Side-chain replacements in a minibinder directed at an Ottowia SMI1/KNR4 family protein

The surface that the binder covers on this SMI1/KNR4 family protein from Ottowia comprises an exposed strand, the arginine-bearing loop that follows it, and parts of neighboring helices. The 64-residue minibinder lays its third strand alongside the target's strand and its first helix against the arginines. All structures and effects described here are predictions from a model, and none has been checked by experiment.

Target sequence: MTSPTLQSLIERLNQAPFILPNEQVIWAPRRATPEAIAQVENALGQPIAGALREFLLLRGGGGLKSLPLSGIDPLHPLARNRGSILGDTLHWRAHGMPGRYIAIQRDAADQAPLCLDAQGGSEPPVIRWASGQAQPVASGFIDFYAASLEPVFRQAGI

Starting binder sequence: MKYELEFTDGSKKEVETAKEYLDFIQDDLEPILGEDVSEIEMLPNDSAKITLTSGKTVIVKRID

Each design is built from, and compared with, the incumbent, meaning the best design up to that point. Replacements always refer to binder residues.

(1) M42→F + P44→M alters the third strand. M42 rests against the target's N14, V25 and W27 and forms a backbone hydrogen bond with V25, while P44 grazes the target's P17 and F18. The result is a large predicted loss, and the binder can no longer be placed reliably. A rigid ring may fit poorly where flexible methionine lies, although removing the proline could also be responsible.

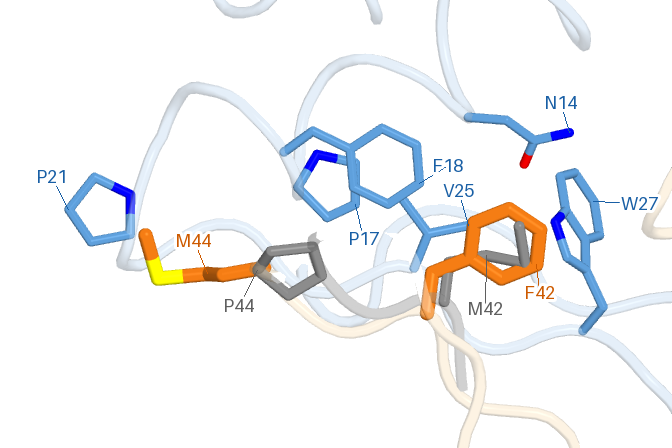
M42→F + P44→M near target N14, P17, F18, V25 and W27, with old side chains in gray, new ones in orange and target residues in blue. Here and below, any dashes link polar atoms that lie close in one sampled model; some don't hold up in repeat predictions, and the text doesn't count them.

(2) In D27→Y + V37→E, the helix residue D27 starts in a salt bridge with the target's R31, and the loop residue V37 lies against the target's P29. Predicted affinity falls sharply, with no dependable binding mode. Tyrosine cannot supply the negative charge, and glutamate is a poor partner for a nonpolar proline ring, so either could contribute.

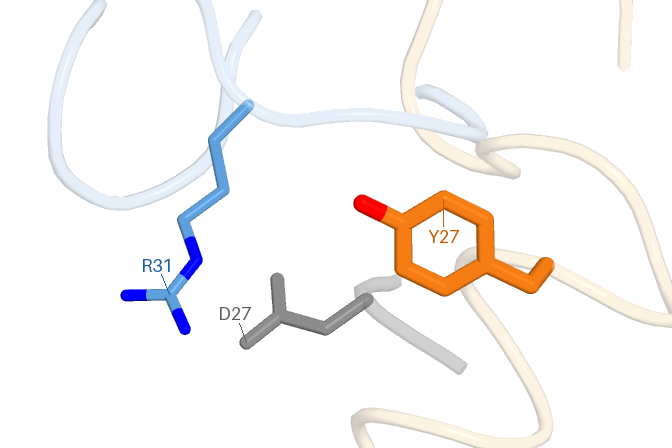
D27→Y beside target R31, overlaid on the earlier design's pose.

(3) Q26→S + E30→Q changes two helix positions. Q26 hydrogen-bonds to the backbone of the target's A28 and R59, also bonds to R59 itself, and lies against R30, R31 and R59. E30 leans on the target's R30 in a salt bridge. The pair is predicted to destabilize the complex severely, leaving its geometry uncertain. Serine is probably too short to reach glutamine's partners, and the amide at position 30 lacks the charge for a salt bridge.

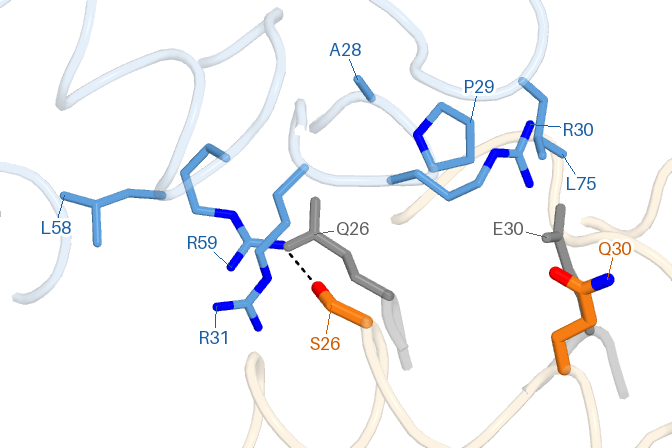
Q26→S + E30→Q among target A28, R30, R31 and R59.

(4) L22→K + I40→V involves both helix and strand. L22 sits against the target's W27 and R59, while I40 touches P29 and pairs its backbone with W27. This design underperforms badly in silico and yields no trustworthy arrangement. Lysine would bring a positive charge close to R59, and valine offers less nonpolar surface to P29, but their effects cannot be separated.

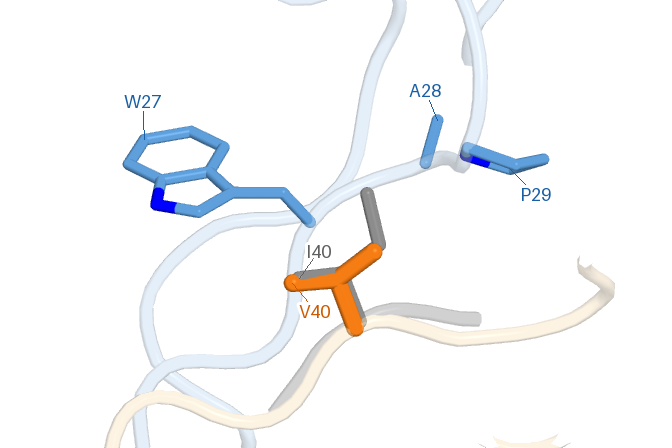
I40→V near target W27, A28 and P29.

(5) D27→Y + E41→H again replaces the salt-bridge partner of the target's R31, now together with a strand residue that hydrogen-bonds to the target's Q24 and rests on I26. A large predicted loss follows, and the binder's position is unresolved. Sharing D27→Y with design 2 casts suspicion on the tyrosine, without clearing the histidine.

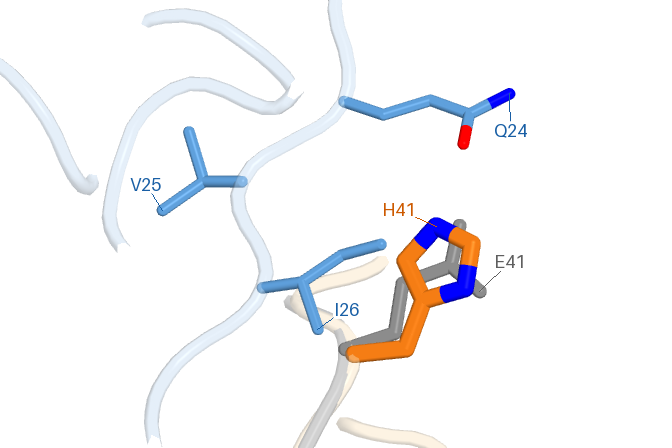
E41→H beside target Q24, V25 and I26.

(6) E41→Q + V60→A exchanges the same glutamate, next to the target's Q24 and I26, for its amide, and shortens a fifth-strand residue with no persistent target contact. Predicted affinity rises, and this design becomes the incumbent. Q41 keeps the contact with I26 but not the hydrogen bond to Q24, which therefore seems dispensable. A60 stays off the interface. A neutral side chain may suit nonpolar I26 better, though an indirect effect of A60 is possible.

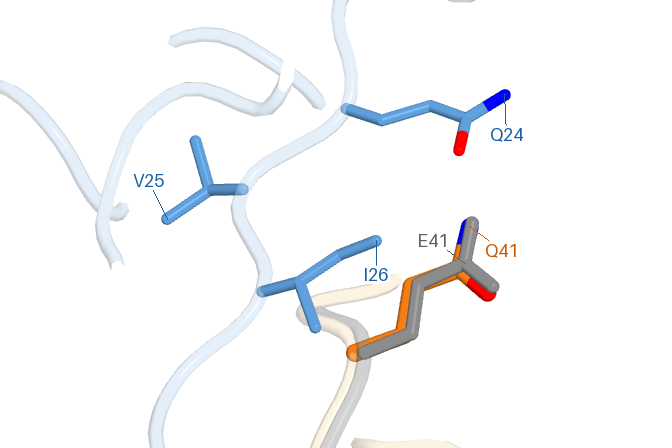
E41→Q beside target Q24, V25 and I26.

(7) E39→Y + Q41→A replaces the two strand residues that lie against the target's I26. The design outperforms the incumbent in silico, and both replacements are carried forward. Y39 maintains the contact with I26, A41 only brushes the target's V25 and I26, and the binder's Q26 now also touches the target's P29. A broad aromatic face may cover I26 well enough that position 41 can be small, but the gain belongs to the pair.

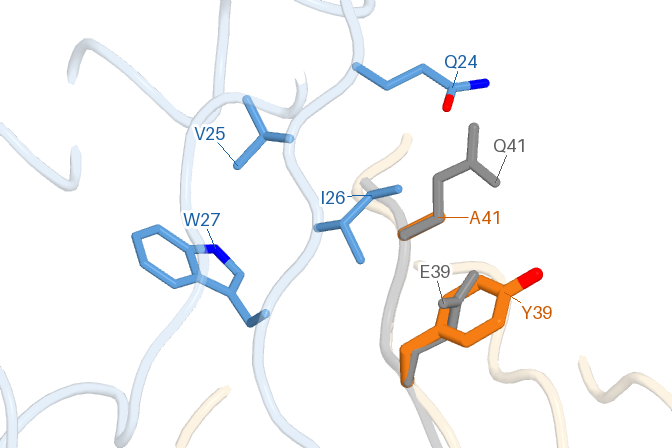
E39→Y + Q41→A along target Q24, V25, I26 and W27.

(8) Q26→R + I40→K replaces the helix glutamine that bonds to the target's A28 and R59, and the strand isoleucine that meets W27 and P29. The complex is predicted to be strongly destabilized, and no credible placement emerges. Both replacements bring positive charge toward an arginine-rich surface, making repulsion a plausible cause, along with disruption of the glutamine's hydrogen bonds.

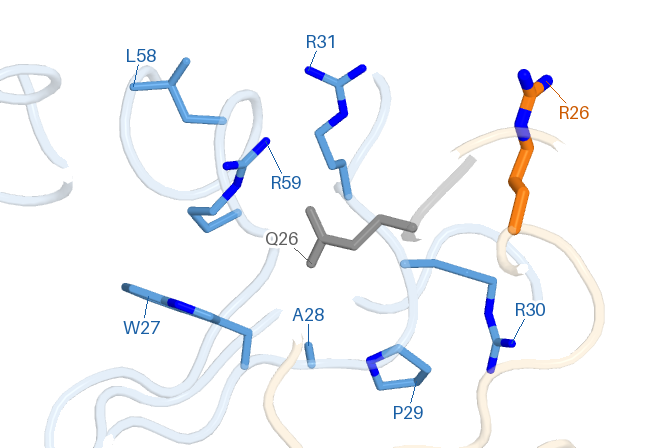
Q26→R among target A28, P29, R30, R31 and R59, overlaid on the earlier design's pose.

(9) E16→D + K19→L changes a second-strand residue and a loop residue, neither in lasting contact with the target. The outcome is a predicted loss, and the incumbent stands. The new side chains also remain clear of the target, so the contacts do not explain the result.

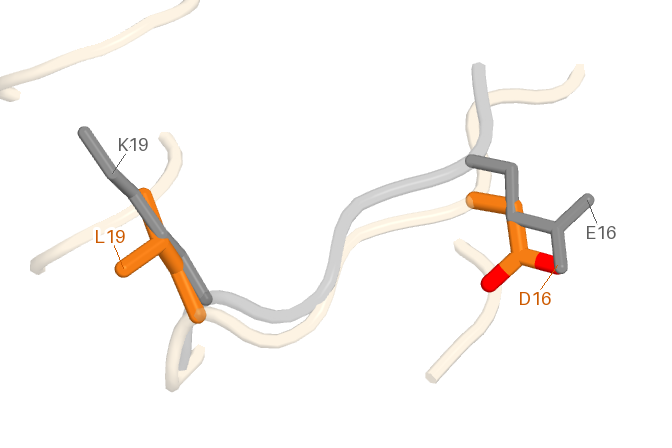
E16→D + K19→L, with no target residue close enough to draw.

(10) L22→R + Q26→A replaces the leucine against the target's W27 and R59 and the glutamine that reaches A28 through R31 as well as R59. Predicted affinity drops steeply, and the model settles on no reliable complex. Alanine has no side-chain hydrogen bonds to offer, and arginine would put like charge beside R59. Both explanations agree with designs 3, 4 and 8, although neither replacement is tested alone.

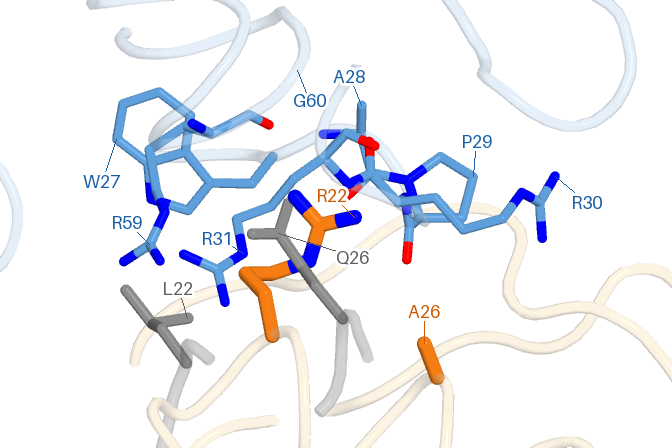
L22→R + Q26→A near target W27, A28, R31 and R59, overlaid on the earlier design's pose.

(11) L22→D + Y39→I puts an acid at the helix position facing the target's W27 and R59, and a branched side chain at the strand position over I26. The design falls far short of the incumbent in silico, with no well-defined binding geometry. Position 22 has now appeared in large predicted losses with either charge, suggesting that nonpolar contact with W27 matters more than pairing with R59. The isoleucine may share responsibility.

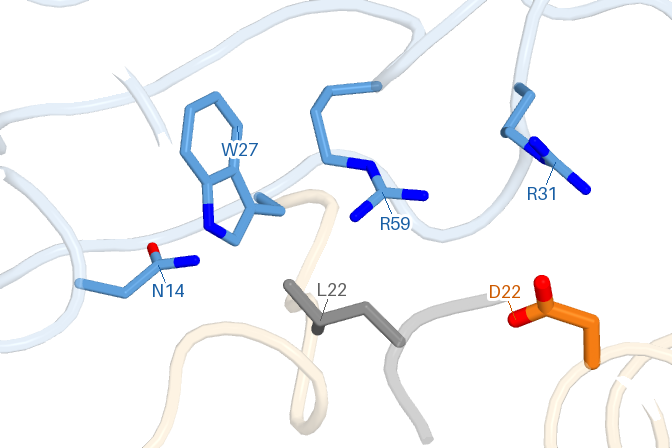
L22→D near target W27, R31 and R59, overlaid on the earlier design's pose.

(12) E20→D + S38→I shortens a loop glutamate that, in the incumbent, forms a salt bridge with the target's R59, and enlarges a strand serine that skims P29. Predicted affinity falls. D20 makes only marginal contact with R59, and I38 engages P29 no more than serine does. Aspartate probably keeps the charge but lacks the reach, while the extra bulk at position 38 adds no evident contact.

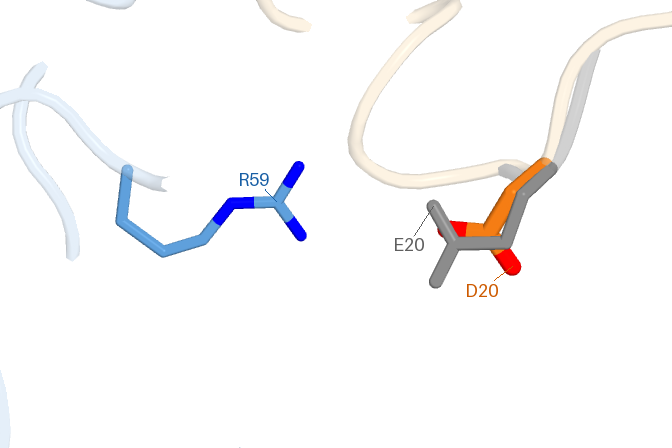
E20→D beside target R59.

(13) Y39→L + S47→N replaces the tyrosine over the target's I26 and a fourth-strand serine that makes no stable target contact. This gives a large predicted loss. L39 still touches I26, and N47 remains off the interface. The binder's V37 gains a backbone hydrogen bond to the target's R30, while its Q26 loses contact with P29. These shifts suggest that leucine seats the binder differently from tyrosine, though an effect of N47 cannot be excluded.

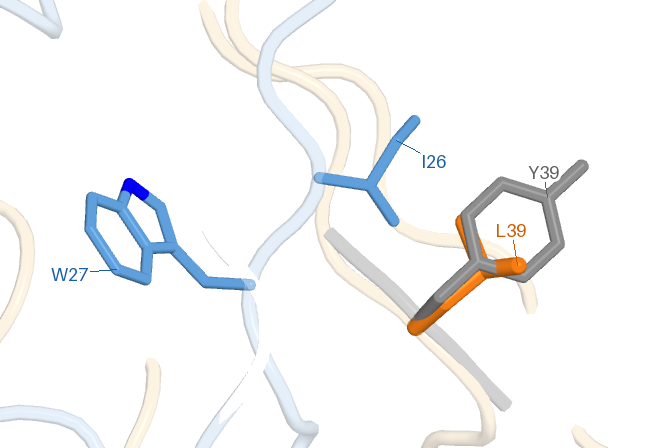
Y39→L beside target I26 and W27.

(14) S38→P + I40→K alters the strand where S38 lightly touches the target's P29 and I40 both contacts P29 and pairs with W27. The pair is predicted to destabilize the complex greatly, and the binder finds no convincing position. Proline lacks a backbone amide hydrogen and may distort the strand. Lysine, as in design 8, puts a charge at a nonpolar contact.

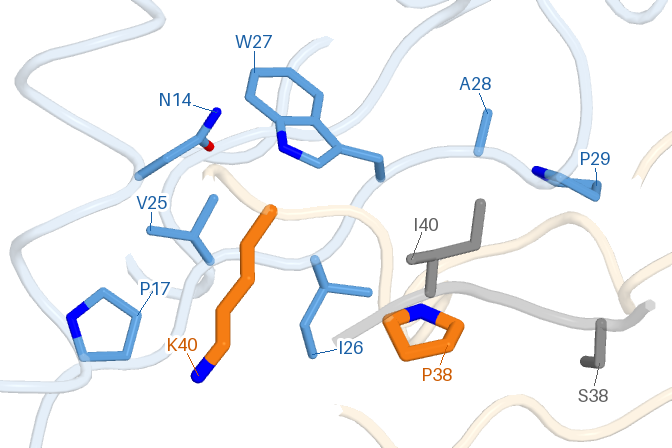
S38→P + I40→K near target I26, W27, A28 and P29, overlaid on the earlier design's pose.

(15) I25→V + D27→L changes two helix residues, the first without sustained target contact and the second salt-bridged to the target's R31. The design underperforms by a wide margin in silico. V25 of the binder stays away from the target, and L27 touches R31 without the ionic pairing. The binder's D23 also stops lying against R31, and its Q26 against P29 and R31. Together with the tyrosine designs, this suggests that aspartate holds R31 in place for its neighbors, although I25→V could disturb the helix too.

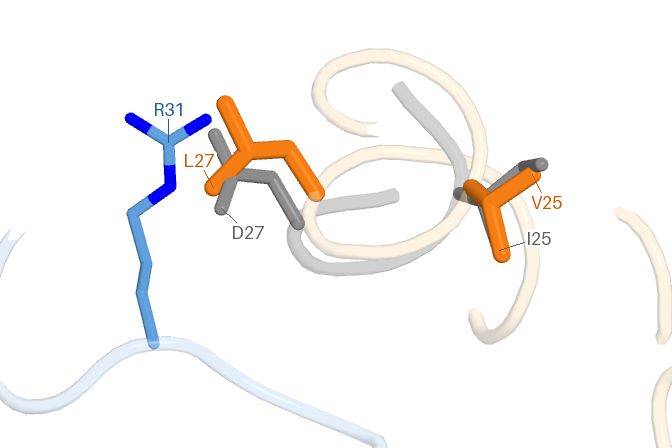
I25→V + D27→L near target R31.

(16) Y21→F + S47→N removes a hydroxyl from the helix and revisits the fourth-strand serine. Neither original residue touches the target consistently. The result is a predicted gain, and both replacements are kept. F21 and N47 also lie off the interface, so contacts offer no explanation, and an effect on the binder's own fold is only a possibility. The presence of S47→N here makes Y39→L the likelier source of the loss in design 13.

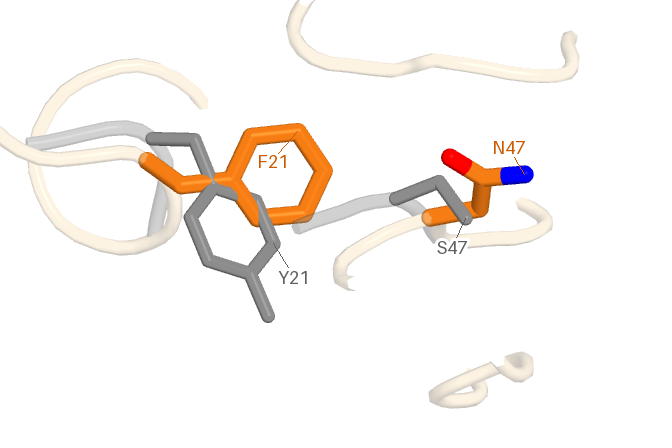
Y21→F + S47→N, with no target residue near enough to be shown.

Design 16 is the best overall. It carries Y21→F + E39→Y + E41→A + S47→N + V60→A relative to the start, far outperforms the starting binder in silico, and has a confidently modelled interface.

Final binder sequence: MKYELEFTDGSKKEVETAKEFLDFIQDDLEPILGEDVSYIAMLPNDNAKITLTSGKTVIAKRID

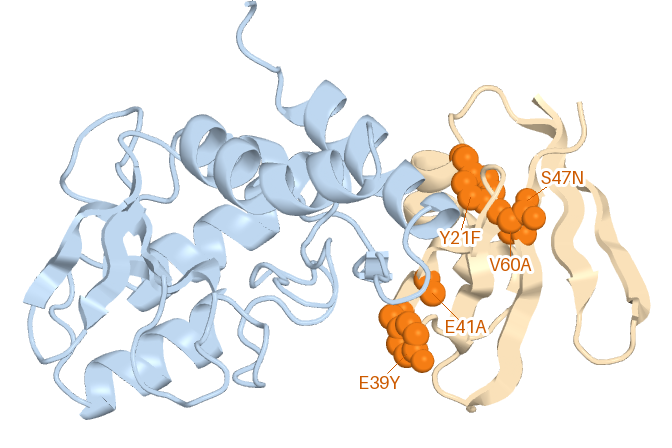
The whole final complex, with the target in pale blue, the binder in pale orange and side chains that differ from the start as orange spheres.

The predictions favor a binder with an acidic helix face and a largely nonpolar strand, with the caveat that every replacement was assessed in a pair. On the helix, they favor acids at binder positions 23, 27 and 30 to meet the target's R30, R31 and R59, glutamine at 26 to bond with the backbone of A28 and R59, and leucine at 22 against W27. At loop position 20, glutamate appears preferable to the shorter aspartate.

Along the strand, the favored arrangement keeps backbone pairing from the binder's I40 and M42 to the target's W27 and V25. The binder's V37 and I40 cover the target's P29, M42 lies against N14 and W27, and P44 meets F18. Over the target's I26, the predictions favor tyrosine at position 39 with a small, neutral residue at 41. They argue against charge at binder positions 22, 37 and 40, replacing Q26, neutralizing D27, substituting an aliphatic side chain for Y39, and introducing proline at 38.